# A nanobody at the surface of a PrcB family protein

The surface covered by this nanobody lay on a protease complex subunit PrcB family protein from Eubacteriales, possibly a single domain of the full protein. It took in one side of a helix, neighbouring strands and their loops, and mixed aromatic and aliphatic side chains with polar and charged ones. Nothing was measured in a laboratory: the structures were computed, and each effect was judged from the predicted interface.

Target sequence: MVKENKEKTGDIEYTVVKEEELPKELQKQIEQKKEDPMKISYGDQGMLYIVRGYGEKDTEGYQAEVRELYETKNAIYIRTYLKGPESEEEAKEKKTCPYVAVKMPYSAKKIRFDE

Starting nanobody: QLQLVESGGGLVQPGGSLRLSCEASGSTFSGYAMAWYRQAPGKQRELVAWITSGDYKYYADSVKGRFTISRDNAKNTVYLQMNSLRPEDTAIYYCAAFLYWGEDFTEHWGKGTPVTVSS

Here is the predicted structure of the unmutated complex.
């Protein structure tokens, strides 16, 4: 069991990644799981991908965003936010599965998803 | 469960070389990143090197240019070639395996193999 030290030791350089640019195996995992809330990580070729999905929604207009991504000695912390539709016009009825994916340099630490 | 067994440690003179091996056993070995850590008496465990399943490699600054990590997936084995050894390389060397998959971060550790660099 890893004891957590939340003291930030550095910012992480990360990129938000479009679905088509994700590794194919990660795309498969997302498709299989996206209808439910999901918290996925995937290591590939020196990069670590982190995905936060919010499950199926009945409308368009949801956007998942990263608020923070930082590391401590023992862990990587990511905080995300789901922005909902701001009007009835944006909330067109359609099933959607909002998520956000990022990539960062590989780091062998546990990932903690904060709110 | 993935089990890791290190070998190849021992006593060596400064300037010498050693090759550490870590054999993994279990039903699934692909996908893991493999690492070597070390811990000297009275010090915290520190990362020495790691290698991903795709052969991307990282070295701590203190060993760069002297140590080489490699893996042989057919033999389920990771190696650490240690050249130009110094007394400060004296430590217990641990093999570790890490996997990011789905909602899990999985880690496994070997029991370690001692390395002593001394006249």
């Amino acid at each position: 069991m890893v004891k957590e030290n939340k003291e930030k030791t550095g910012d992480i350089e990360y990129t938000v990644v479009k679905e088509e640019e994700l590794p194919k195996e990660l795309q498969k995992q997302i498709e299989q799981k996206k209808e439910d809330p999901m918290k996925i990580s995937y290591g590939d070729q020196g990069m670590l991908y982190i995905v936060r999905g919010y499950g199926e929604k009945d409308t368009e207009g949801y956007q998942a965003e990263v608020r923070e991504l930082y590391e401590t000695k023992n862990a990587i912390y990511i905080r995300t936010y789901l922005k909902g539709p701001e009007s009835e016009e944006e909330a067109k009825e359609k099933k959607t599965c909002p998520y956000v994916a990022v990539k960062m340099p590989y780091s062998a630490k546990k990932i903690r998803f904060d709110e | 469960q993935l089990q890791l067994v290190e070998s190849g440690g021992g006593l060596v003179q400064p300037g010498g070389s050693l090759r550490l091996s870590c054999e993994a056993s279990g039903s699934t070995f692909s996908g893991y990143a493999m690492a070597w850590y070390r811990q000297a008496p009275g010090k915290q465990r520190e990362l020495v090197a790691w290698i991903t399943s795709g052969d991307y490699k990282y070295y701590a600054d203190s060993v760069k240019g002297r140590f080489t990590i490699s893996r042989d997936n057919a033999k389920n084995t990771v190696y650490l070639q240690m050249n130009s050894l110094r007394p400060e390389d004296t430590a217990i060397y641990y093999c570790a395996a890490f996997l990011y998959w789905g909602e899990d971060f999985t880690e496994h550790w070997g029991k370690g193999t001692p390395v002593t660099v001394s006249s």

Residues are numbered sequentially along each chain, not by an antibody scheme. All changes were in the nanobody, and each mutant was made from and compared with the working design, the best one up to that point.

## CDR1 and CDR3 along the target's Y106 loop

The first change was A33I in CDR1, where the alanine rested against target Y106. The result was a predicted loss. The mutant could not be placed reliably on the target, so no contacts explained it, although the branched side chain may have been hard to accommodate in this setting. The starting nanobody remained the working design.

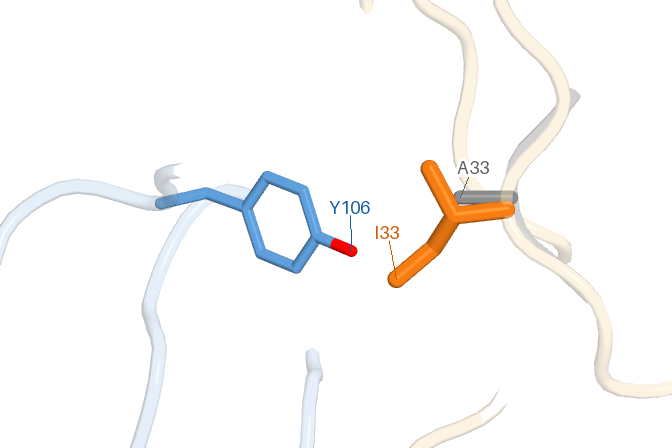
A33I beside target Y106, with the old side chain in gray, the new one in orange and the target in blue. In every panel, a dashed line is a polar contact in that particular model; the text goes by what most predictions agree on, which may be fewer bonds.

F105E replaced a CDR3 phenylalanine that lay against target K109 and K110. It too brought a predicted loss, and the position of the nanobody became uncertain. A carboxylate might seem a natural partner for lysines, but their long hydrocarbon stems also offer a surface for a ring, and that packing probably mattered more.

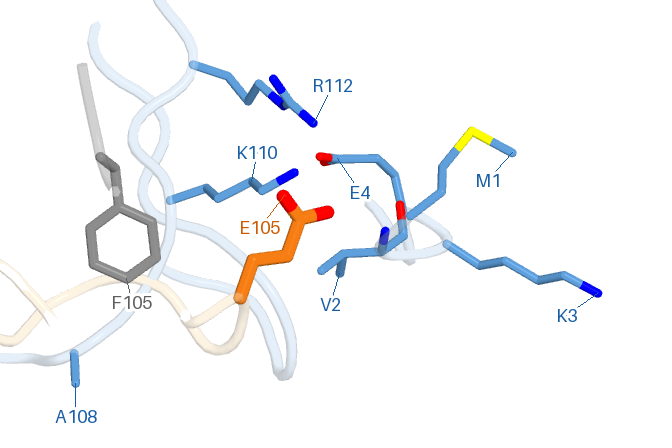
F105E laid onto the earlier design's pose, near target A108, K110, R112 and the target's N-terminal residues.

Y100T+G102H altered the middle of CDR3. The tyrosine had touched target S41, Y42, L48, Y106 and I111 and hydrogen-bonded to the backbone of target S107 and K109, while the glycine's backbone bonded to target Q29 and the backbone of target S41. A large predicted loss followed, with no dependable arrangement of the complex. Threonine may have underfilled one site or histidine crowded the other; the pair did not separate these effects.

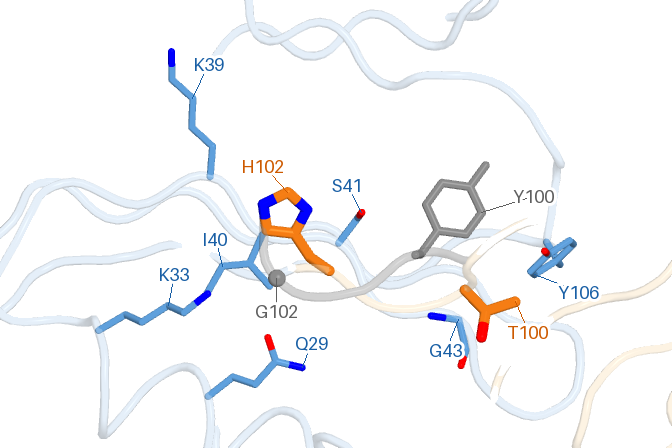
Y100T+G102H overlaid on the earlier pose, with target Q29, K33, S41 and Y106.

F98D+Y100L exchanged the same tyrosine together with a phenylalanine that leaned on target A108. The predicted loss was again large, and no trustworthy contacts emerged. Removing two rings and introducing a charge plausibly spoiled the packing, though neither change could be blamed alone.

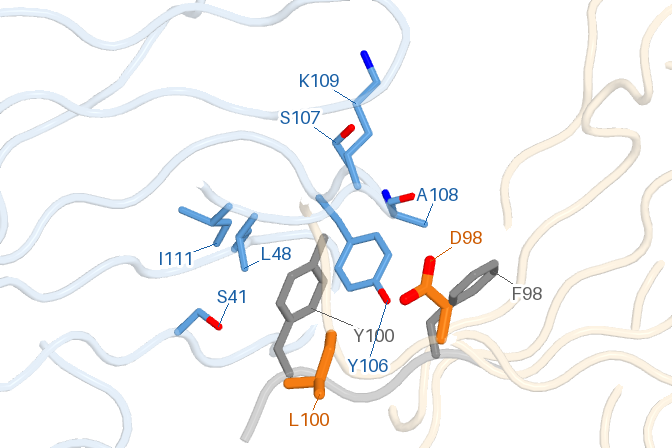
F98D+Y100L overlaid on the earlier pose, among target S41, L48, Y106 and A108.

F105Q put a neutral amide in place of the ring beside target K109 and K110. This produced a large predicted loss and left the binding geometry unresolved. Both polar replacements had now fallen short of phenylalanine, suggesting a need for nonpolar surface. Glutamate's charge may have offered some compensation near the lysines, which glutamine could not.

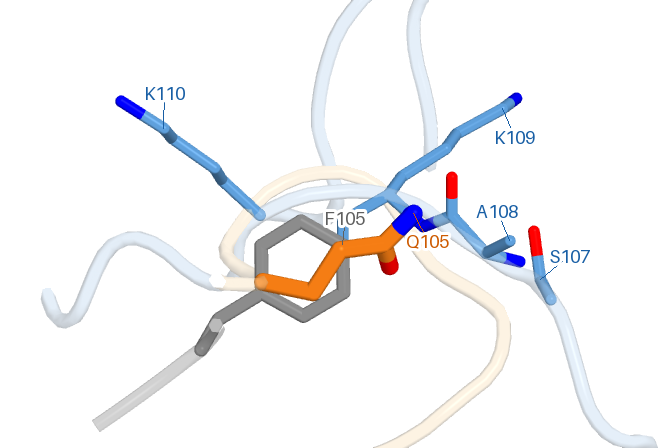
F105Q laid onto the earlier pose, beside target S107, A108, K109 and K110.

## The middle of CDR3, between strand and helix

Y100H changed only the tyrosine held among target S41, Y42, L48, Y106 and I111. It gave a large predicted gain and became the working design. Histidine kept the packing against target S41, Y42, L48 and Y106 and the hydrogen bond to the K109 backbone, but gave up the I111 contact and the bond to S107. The gain therefore did not come from reaching more of the target. A smaller polar ring may simply have sat more comfortably in this pocket.

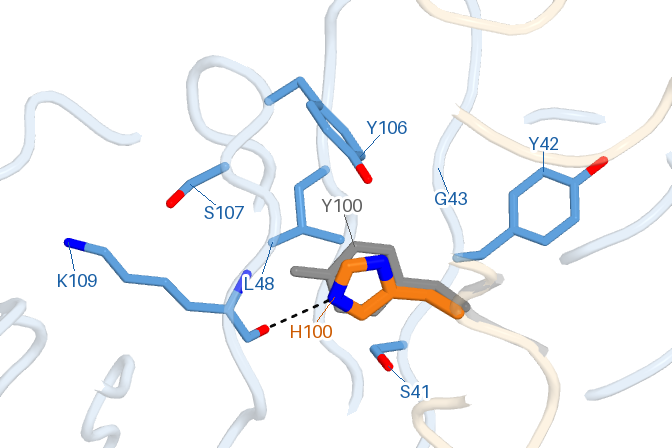
Y100H among target S41, Y42, L48, Y106, S107 and K109.

W50V+H100D replaced that histidine along with a CDR2 tryptophan that touched target Y106. The outcome was a large predicted loss, without a reliable placement. Both changes took a ring away from target Y106, and burying an aspartate would probably be costly, but their shares remained unknown.

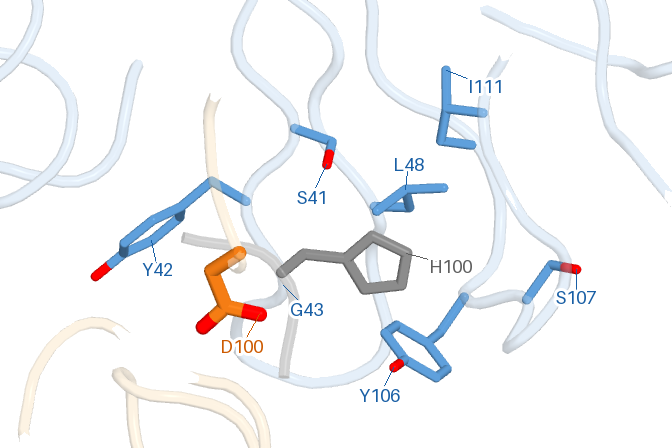
H100D, with target S41, Y42, L48 and Y106.

G102Q added a side chain to the glycine whose backbone bonded to target Q29 and S41. The mutant suffered a large predicted loss. Glutamine lay against target Q29 and K33 and preserved the backbone pairing with S41, but the hydrogen bond to Q29 disappeared. Glycine probably allowed a close approach or a backbone shape that extra packing could not make up for.

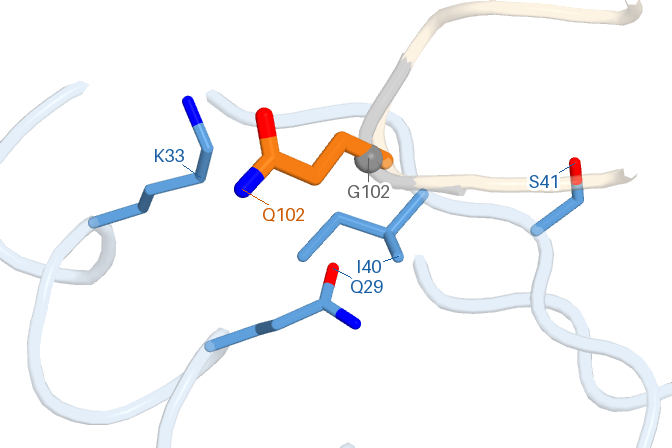
G102Q next to target Q29, K33, I40 and S41.

H100V exchanged the histidine that occupied the pocket and bonded to the backbone of target K109. A large predicted loss resulted, and the complex was too uncertain to interpret. Short, branched valine has no side-chain hydrogen-bonding group, so it presumably could not reproduce what both histidine and tyrosine had supplied.

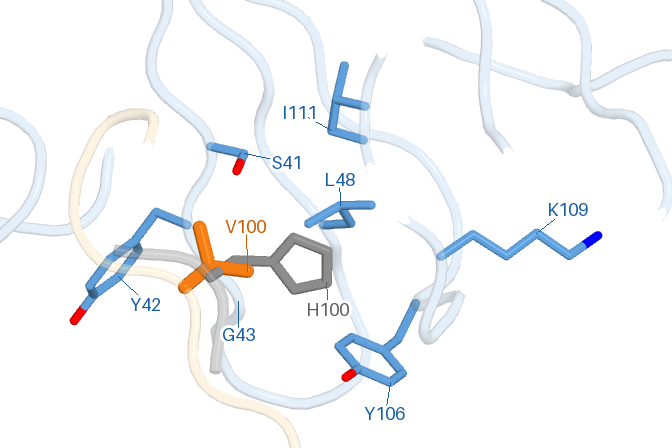
H100V overlaid on the earlier pose, with target S41, Y42, L48, Y106 and K109.

W101H replaced a tryptophan that spanned target E25, Q29 and Y42 and paired through its backbone with target S41. This came out as a predicted loss. Histidine only grazed target Q29 and S41, suggesting that the broad indole was needed to bridge helix and strand. The working design still carried Y100H alone.

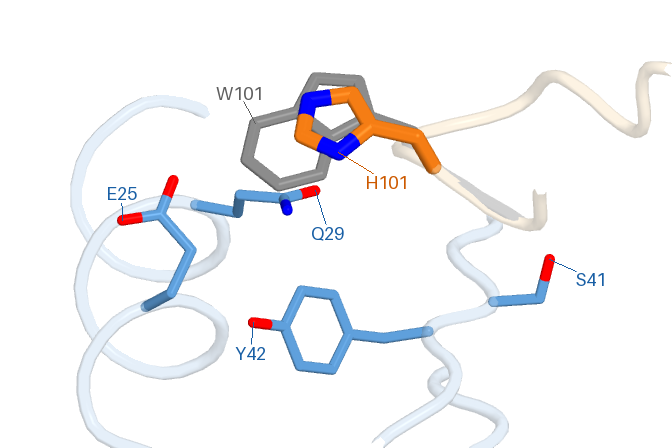
W101H facing target E25, Q29, S41 and Y42.

## CDR2 and the target's Q45–G46 turn

In T52A+Y56M, the threonine had touched target Y106 and the tyrosine had covered target Q45 and G46. Together the changes gave a predicted loss. Alanine made only faint contact with target G46, and methionine kept G46 but not Q45. Nanobody H100 gained a hydrogen bond to target Y106, apparently too little to offset the thinner CDR2 packing.

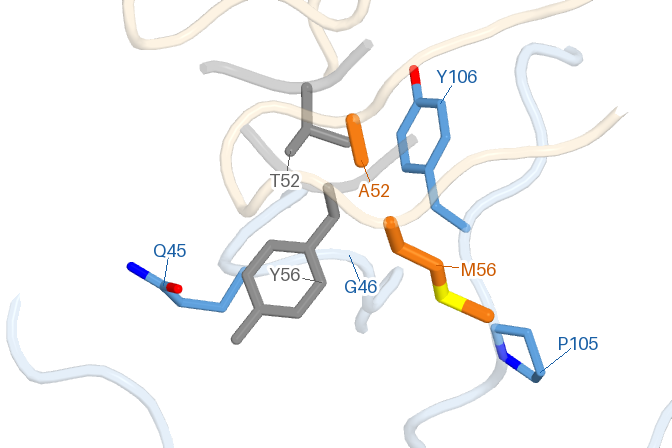
T52A+Y56M near target Q45, G46, P105 and Y106.

T52F changed that threonine beside target Y106 on its own. A predicted gain followed, and F52 joined H100 in the working design. The ring kept target Y106 and also reached Q45 and G46, probably filling space against the turn, where glycine leaves the backbone exposed. Elsewhere, nanobody W50 picked up target A108, and nanobody H100 formed a hydrogen bond to target Y106.

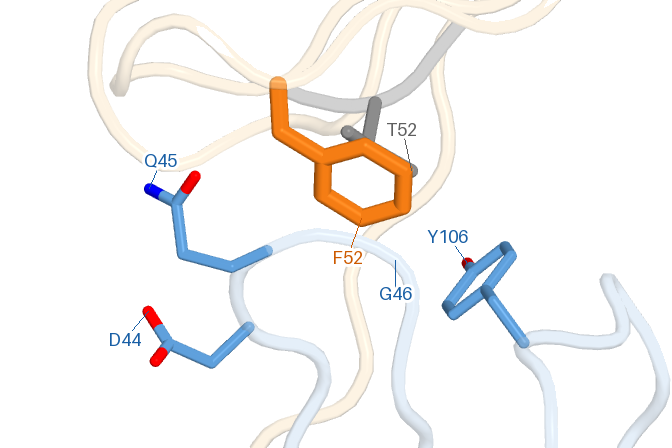
T52F with target D44, Q45, G46 and Y106.

## CDR3 along the target's S41 strand

H100F+W101Y exchanged two rings for other aromatics. The histidine had filled its pocket with hydrogen bonds to target Y106 and the K109 backbone, and the tryptophan had covered target E25, Q29 and Y42. The pair caused a large predicted loss, leaving no credible binding geometry. Phenylalanine lacks histidine's ring nitrogens and tyrosine is narrower than tryptophan, so either could have contributed. Aromatic character alone was evidently insufficient.

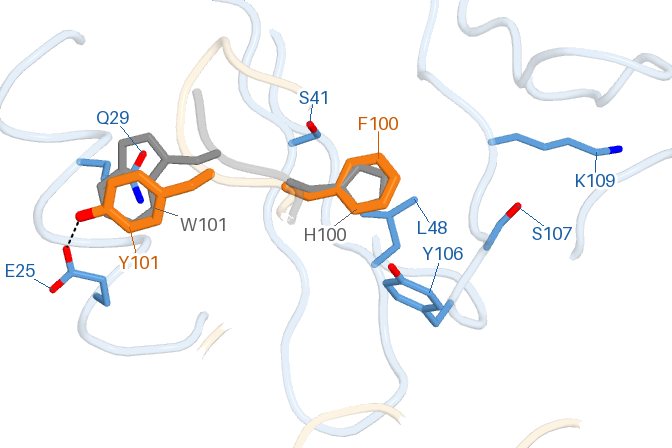
H100F+W101Y with target E25, Q29, S41, L48, Y106 and K109.

D104T replaced an aspartate that brushed target S41. The prediction was essentially unchanged, and the change was not kept. Threonine made the same marginal contact, consistent with a position that contributed little to recognition.

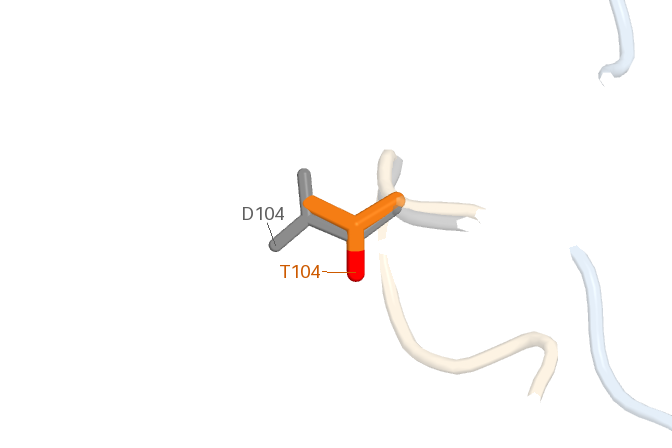
D104T, with no target residue near enough to be drawn.

## The three CDRs around target Q45 and Y106

A33I+D55G combined a change at the alanine against target Y106 with one at a CDR2 aspartate that had no consistent target contact. The mutant showed a predicted gain, and both changes entered the working design. Isoleucine still touched target Y106, while glycine lightly approached target Q45. Nanobody E103 gained a backbone pairing with target K39, and nanobody W50 lost its contact with target A108.

A33I alone had been unfavorable in the starting nanobody. Glycine may have let CDR2 settle differently, or H100 and F52 may have made isoleucine easier to accommodate. Neither new change could be given the credit separately.

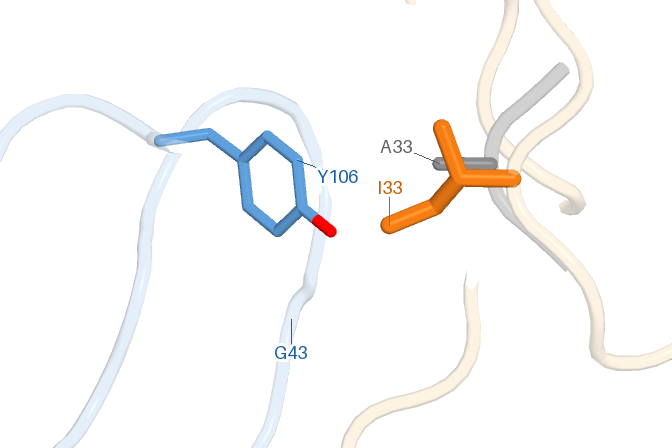
A33I beside target G43 and Y106.

Y56S replaced the tyrosine over target Q45 and G46, whose backbone by now also hydrogen-bonded to Q45. The predicted loss was large. Serine retained some packing against target Q45 but lost G46 and the hydrogen bond. As the earlier methionine-containing pair had hinted, a broad ring seemed to hold CDR2 against this turn.

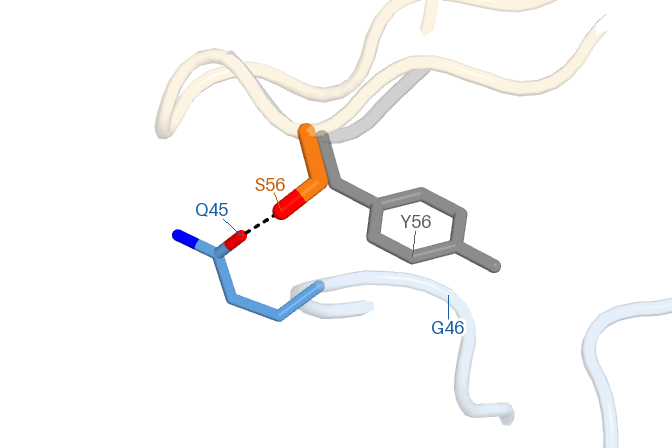
Y56S at target Q45 and G46.

F52S changed a phenylalanine that now lay along target G43, D44, Q45 and G46 as well as Y106. It led to a large predicted loss. Serine scarcely reached target Q45, and nanobody Y56 lost its backbone bond to that residue, although nanobody W50 gained contact with target G46. The phenyl ring probably both filled space and positioned its neighbours.

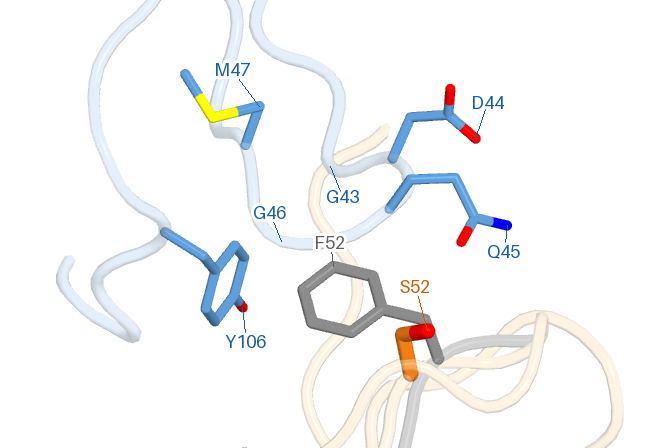
F52S alongside target G43 through M47 and Y106.

F52T put the original threonine in place of the same ring between the target's turn and Y106. Here too the predicted loss was large. Threonine only skimmed target G46, and the backbone bonds from nanobody Y56 to target Q45 and from nanobody E103 to target K39 vanished. The reversal cost more than T52F had gained, suggesting that the design with I33 and G55 had come to depend on the ring.

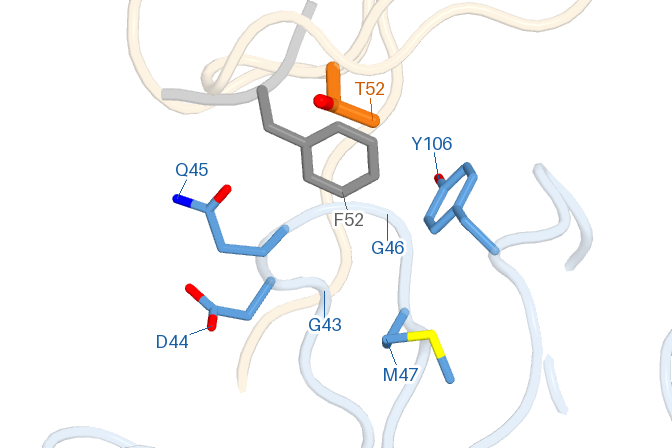
F52T alongside target G43 through M47 and Y106.

F98E introduced a carboxylate where phenylalanine had rested on target A108. It registered a predicted loss, leaving the working design as it was. Glutamate hydrogen-bonded to target Y106, but nanobody H100 lost its own bond to that tyrosine, and the backbone bonds made by nanobody Y56 and E103 went as well. The new polar contact may have competed with the existing network while sacrificing nonpolar packing.

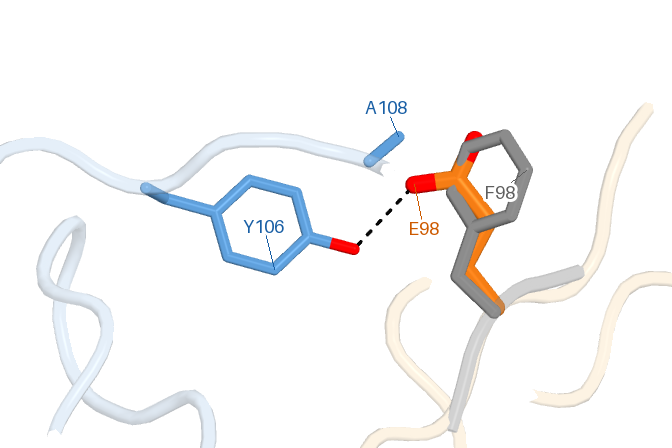
F98E near target Y106 and A108.

## The interface as a whole

The best design carried A33I+T52F+D55G+Y100H. It represented a large predicted gain over the start, and its interface was modelled with confidence.

Final nanobody: QLQLVESGGGLVQPGGSLRLSCEASGSTFSGYIMAWYRQAPGKQRELVAWIFSGGYKYYADSVKGRFTISRDNAKNTVYLQMNSLRPEDTAIYYCAAFLHWGEDFTEHWGKGTPVTVSS

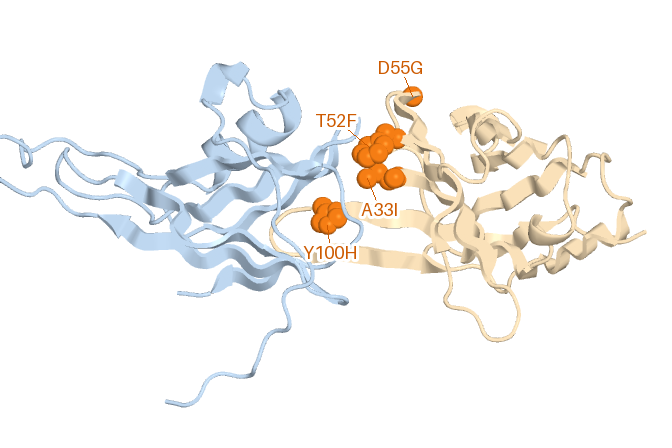
The whole final complex, with the target in pale blue, the nanobody in pale orange and the side chains that differ from the start as orange spheres.

The predictions favored a binder that surrounded target Y106, here with I33, W50, F52 and H100. At nanobody position 100 they preferred histidine, a compact ring able to pack in the pocket and hydrogen-bond to target Y106 and the K109 backbone. Tyrosine and valine fared much worse, as did paired changes containing threonine, leucine, aspartate or phenylalanine there.

Around this centre, the predictions favored aromatic nanobody side chains: F52 and Y56 over the target's Q45–G46 turn, W101 between its helix and Y42, F98 on its A108, and F105 along its K109 and K110. Glycine suited nanobody position 102, where it and E103 paired with the backbone of the target strand. Position 104 tolerated threonine, while I33 and G55 were supported only as a pair. The changes to avoid were shrinking the rings at 52, 56 or 101, adding bulk at 102, and trading the phenylalanines at 98 or 105 for polar side chains, even where a nearby lysine or hydroxyl seemed to invite one.